Interviewer: The target is the autoproteolytic subunit of bacterial error-prone DNA polymerase V: MNPVCNLITDEERKIISNLKNNSKLNFDKAIAHEFLERKGKYLEIIEDDVDLNEMLVKKPEYSFLIKVKGDSMINCGIDNADTLLVDCSLEPKHGDIVVASINGKILVKKLNFSYRETMLLSENEDYMPIKVGSGDKFDIWGVAIMVIKDRTL

The starting minibinder is: MKTREELKAELLSIREQAMELEADNPNDPPYREVFLRETDRWHRNMSPEELEKKIAKARAKLEKIKREKAAQ

How does it sit?

Designer: Its second helix lies across target strands and loops, with Tyr31, Val34 and Phe35 against the target's Met119, Leu121, Met128 and Pro129. Basic residues on the third helix meet the target's Glu125 and Asp126. All structures and binding outcomes here come from computation, not measurement. Residues I number above 72 belong to the target.

Interviewer: What happens with Tyr31 to His and Lys54 to Arg?

Designer: The pair is predicted to impair binding. Tyr31 packed against Met119 and Pro129 and hydrogen-bonded to Pro129's backbone, while Lys54 paired with Glu125. No reliable pose emerges. Arginine keeps the charge, so I suspect the shorter histidine.

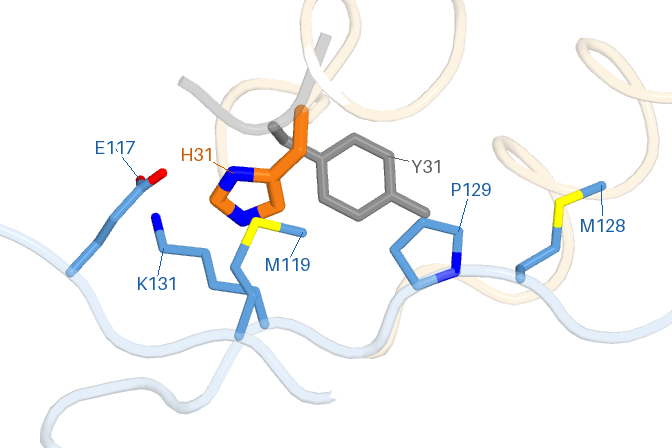
Tyr31 to His near Met119 and Pro129, with the old side chain gray, the new one orange and target residues blue. Only one of the repeated predictions is pictured each time, with dashes for its possible hydrogen bonds; only those that persist from model to model count as bonds in the text.

Interviewer: And Arg15 to Gln, with Tyr31, Glu33 and Lys54 each to Leu?

Designer: Expected affinity falls. The original residues made polar contacts with Glu125, Pro129 and Tyr115, and leucine side chains cannot hydrogen-bond. The placement is uncertain, and I can't single out one swap.

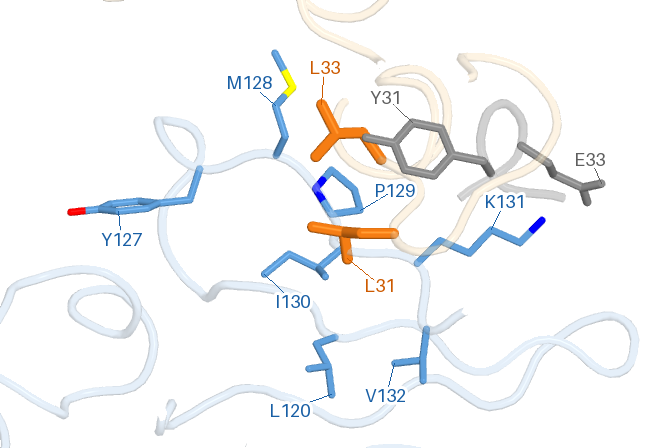
Tyr31 to Leu and Glu33 to Leu, overlaid on the earlier pose, with Met128, Pro129 and Ile130.

Interviewer: Trp42 to Phe?

Designer: That is predicted to improve binding, and becomes the best design so far. Phenylalanine gives up Asn75 but still rests on Glu123, Asn124 and Glu125, while Val34 gains Pro129. The smaller ring may let the helix settle better.

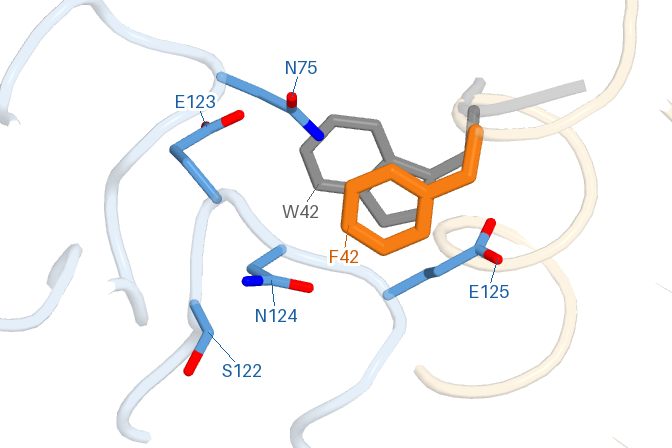
Trp42 to Phe beside Asn75 and the Glu123–Glu125 loop.

Interviewer: Building on that, Ala18 to Gly and Lys54 to Pro?

Designer: Predicted binding is about unchanged, so neither stays. Position 18 loses its faint touch on Met128, Phe35 leaves that residue too, and proline only grazes Glu125. The Lys54 salt bridge appears dispensable here.

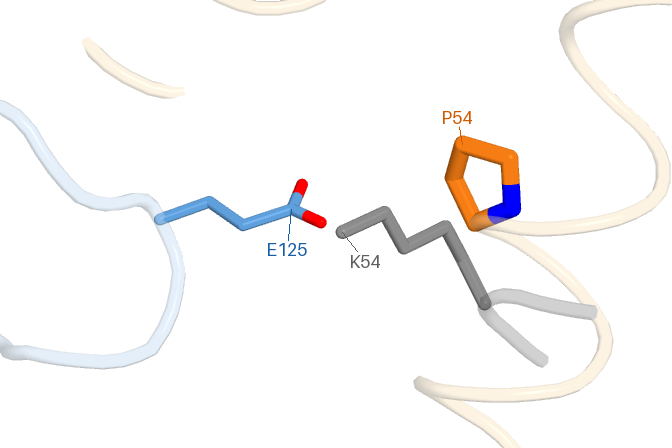
Lys54 to Pro near Glu125.

Interviewer: What about Val34 to Leu and Phe42 to Lys?

Designer: They are expected to reduce affinity sharply, leaving no dependable pose. Leucine may crowd valine's place among Met119, Leu121 and Pro129, and lysine, though opposite in charge to the loop's glutamates, lacks a flat packing face.

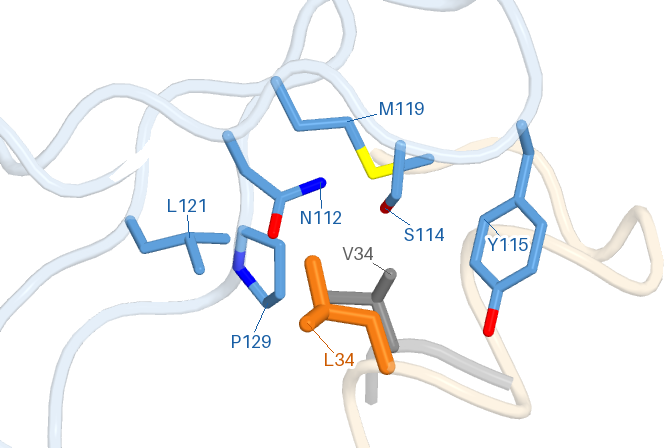
Val34 to Leu, overlaid on the earlier pose, near Met119, Leu121 and Pro129.

Interviewer: Asp28 to Asn and Arg37 to Leu?

Designer: This design is predicted to impair binding. Asparagine touches Lys131 but loses the salt bridge, and leucine drops arginine's hydrogen bond to Asn112. Those losses may outweigh removing a negative charge near Glu117.

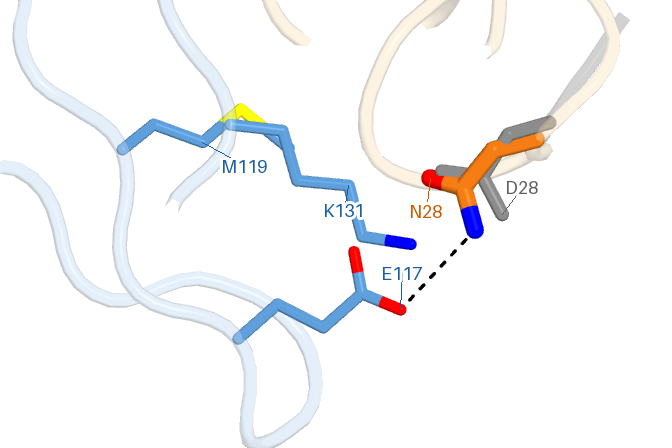
Asp28 to Asn near Glu117 and Lys131.

Interviewer: Tyr31 to Lys and Glu33 to Asn?

Designer: Affinity is expected to drop, and the pose is unresolved. Glu33 has no stable contact in the best design so far, which points toward the loss of Tyr31's ring and hydrogen bond.

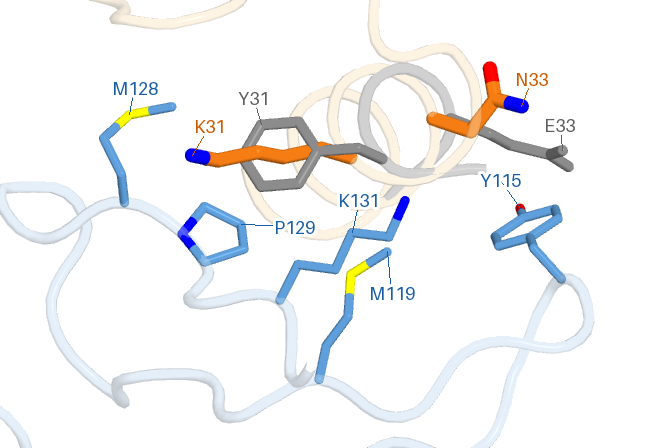
Tyr31 to Lys and Glu33 to Asn near Tyr115, Met119 and Pro129.

Interviewer: Glu33 to Gln and Arg37 to Asp?

Designer: Together they are predicted to improve binding greatly, giving a new best design so far. Gln33 packs against Tyr115, and position 37 trades its hydrogen bond to Asn112 for one to Tyr115. Asp28 also no longer sits close to Glu117. Engaging the tyrosine from both positions plausibly helps, though I can't divide the credit.

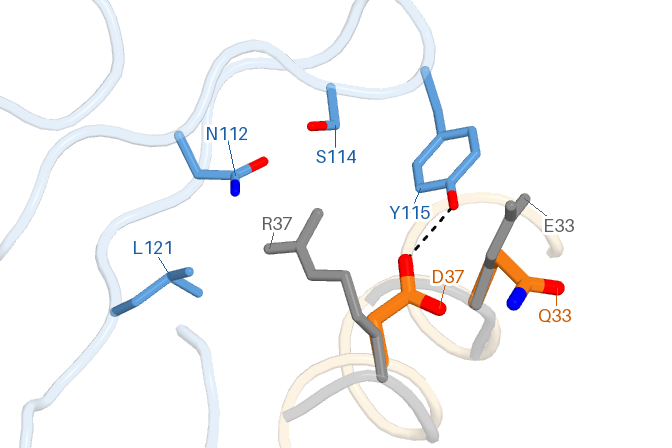
Arg37 to Asp and Glu33 to Gln near Asn112 and Tyr115.

Interviewer: From there, Arg41 to Tyr?

Designer: A large reduction in affinity is expected. Arg41 formed a salt bridge with Glu123, despite lying near the positive Lys110. With no trustworthy pose to inspect, I can only infer that Glu123 needs a positive partner.

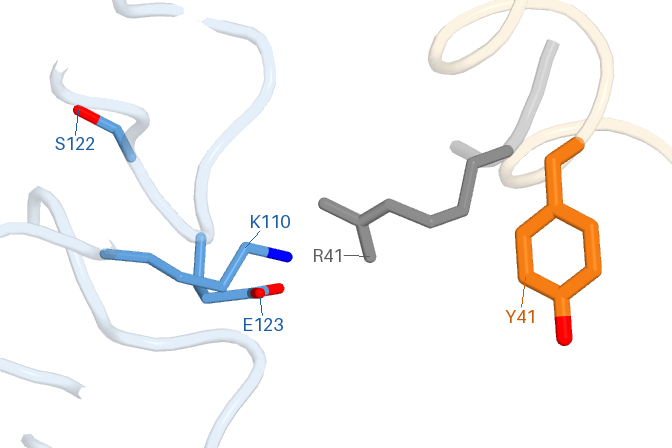
Arg41 to Tyr, overlaid on the earlier pose, near Lys110 and Glu123.

Interviewer: Glu38 to Arg and Asn45 to Asp?

Designer: That is predicted to impair binding severely. Arg38 keeps the packing on Leu121 and adds a hydrogen bond to Ser122's backbone, while position 45 stays off the target. Val34 loses Pro129, but Arg15 and Phe42 gain contacts, so the interface doesn't readily explain the drop.

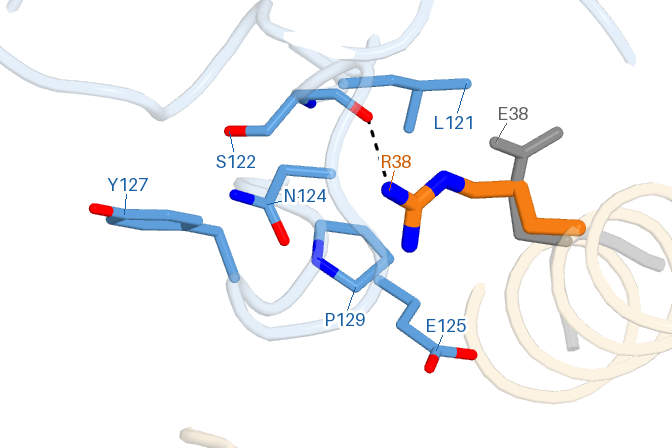
Glu38 to Arg near Leu121 and Ser122.

Interviewer: Asn27 to Asp?

Designer: Predicted affinity holds level, and Asn27 stays. Neither side chain makes lasting contact from this binder loop.

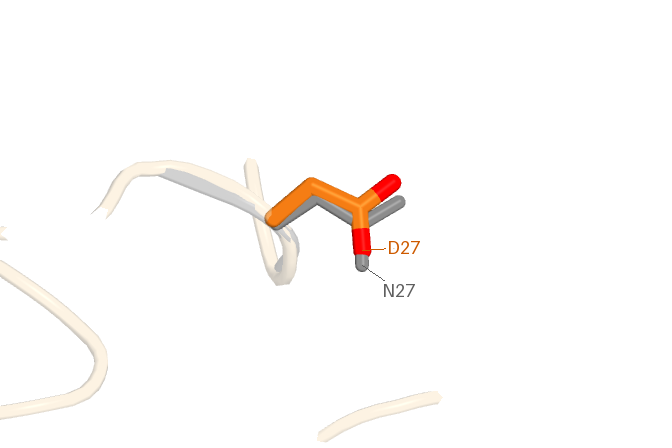
Asn27 to Asp, with no target residue close enough to draw.

Interviewer: Asp28 to Phe, Tyr31 to Trp, Phe42 to Tyr and Lys54 to Glu?

Designer: The set is expected to reduce affinity steeply, with no credible pose. It removes the salt bridges to Lys131 and Glu125, enlarges two packing rings and puts an acid by the acidic loop. Any of these could contribute.

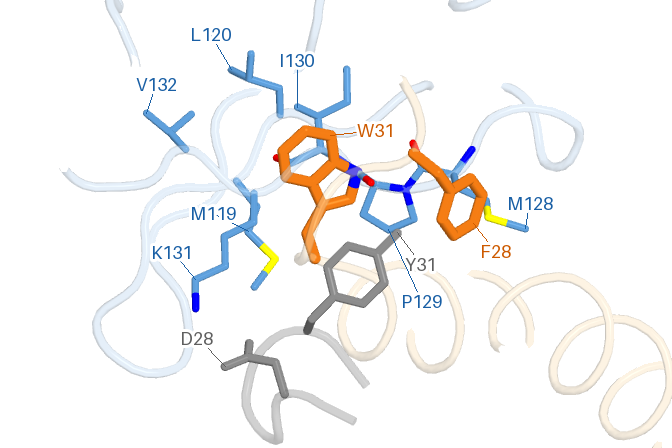
Tyr31 to Trp and Asp28 to Phe, overlaid on the earlier pose, with Met119, Pro129 and Lys131.

Interviewer: Glu38 to Arg by itself?

Designer: Alone, it is predicted to impair binding heavily. Arginine leaves Leu121 for Pro129 and the backbones of Ser122 and Tyr127, and Val34 again loses Pro129. It may disturb that packing, or sit poorly a helical turn from the positive Arg41.

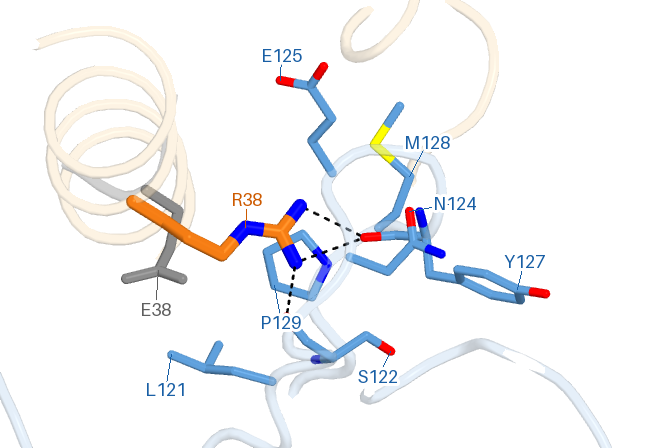
Glu38 to Arg near Leu121, Ser122, Tyr127 and Pro129.

Interviewer: What about Ala18 to Ile, Glu38 to Arg, Arg41 to Tyr and Lys64 to Arg?

Designer: This combination is expected to enhance affinity, and becomes the best design so far. Arg38 takes over the Glu123 salt bridge, packs on Leu121 and bonds to Ser122's backbone, although it lies near Lys110. Tyr41 packs against Glu123 and hydrogen-bonds to it. Two swaps that were separately unfavorable thus seem to complement each other. Ile18 may also help by packing against Met128. Arg64 makes no steady contact, and Val34 loses Leu121.

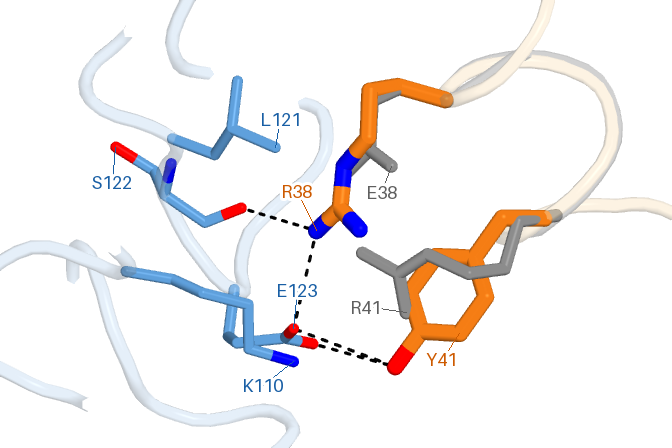
Glu38 to Arg and Arg41 to Tyr near Lys110, Leu121, Ser122 and Glu123.

Interviewer: On that design, Thr39 to His and Asn45 to Asp?

Designer: No real change in binding is predicted, so they aren't kept. Neither position engages the target consistently, before or after.

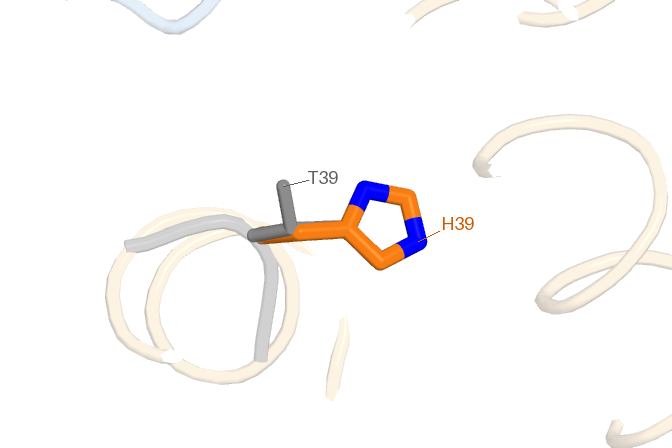
Thr39 to His, with no target residue within drawing range.

Interviewer: Glu22 to Trp, Arg38 to Phe, Phe42 to Asn and Lys57 to His?

Designer: Expected affinity falls a long way, and no convincing pose remains. Glu22 only brushed Met128, so the likelier costs are Phe42's ring and the salt bridges from Arg38 to Glu123 and Lys57 to Asp126.

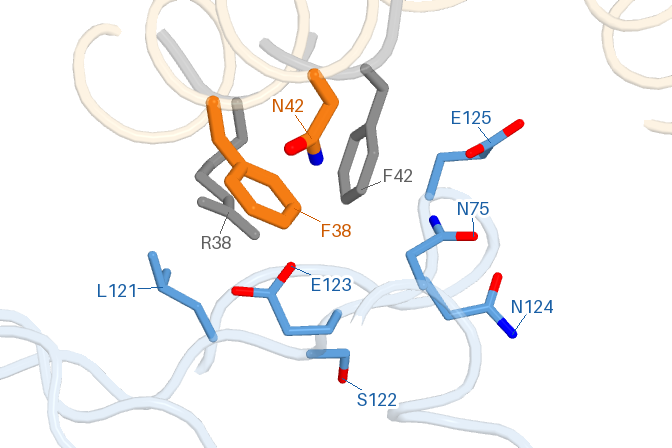
Arg38 to Phe and Phe42 to Asn, with Leu121 and the Glu123–Glu125 loop.

Interviewer: Which design is best overall?

Designer: The one carrying Ile18, Gln33, Asp37, Arg38, Tyr41, Phe42 and Arg64. It is predicted to improve binding greatly over the start, with a confidently modelled interface: MKTREELKAELLSIREQIMELEADNPNDPPYRQVFLDRTDYFHRNMSPEELEKKIAKARAKLERIKREKAAQ

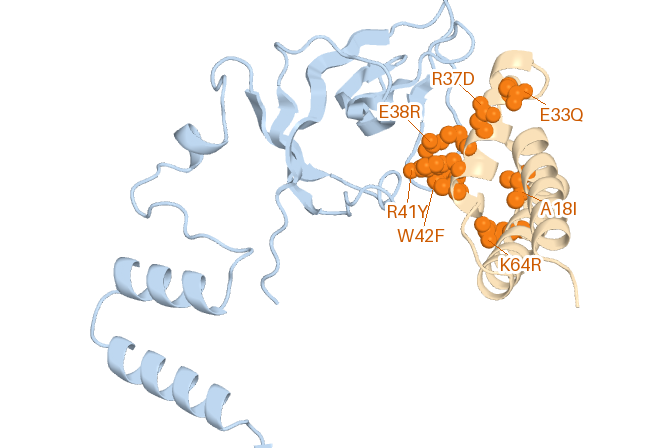
The final complex, with the target pale blue, the binder pale orange and changed side chains as orange spheres.

Interviewer: So what does this target want from a binder?

Designer: The predictions favor a hydrophobic core of Tyr31 and Val34 against Met119 and Pro129, with Ile18, Met19 and Phe35 on Met128. They favor polar Gln33 and Asp37 at Tyr115, an acid at 28 for Lys131, and phenylalanine over tryptophan at 42. The target's acidic loop suits positive partners, such as Lys57 for Asp126 and one arginine for Glu123, with Arg38 alongside Tyr41 in the best design.

They argue against arginine at both 38 and 41, or at neither. Every design replacing Tyr31 also fares worse, though always with other swaps. Changes at 27, 39 and 45, away from the target, offer no predicted gain.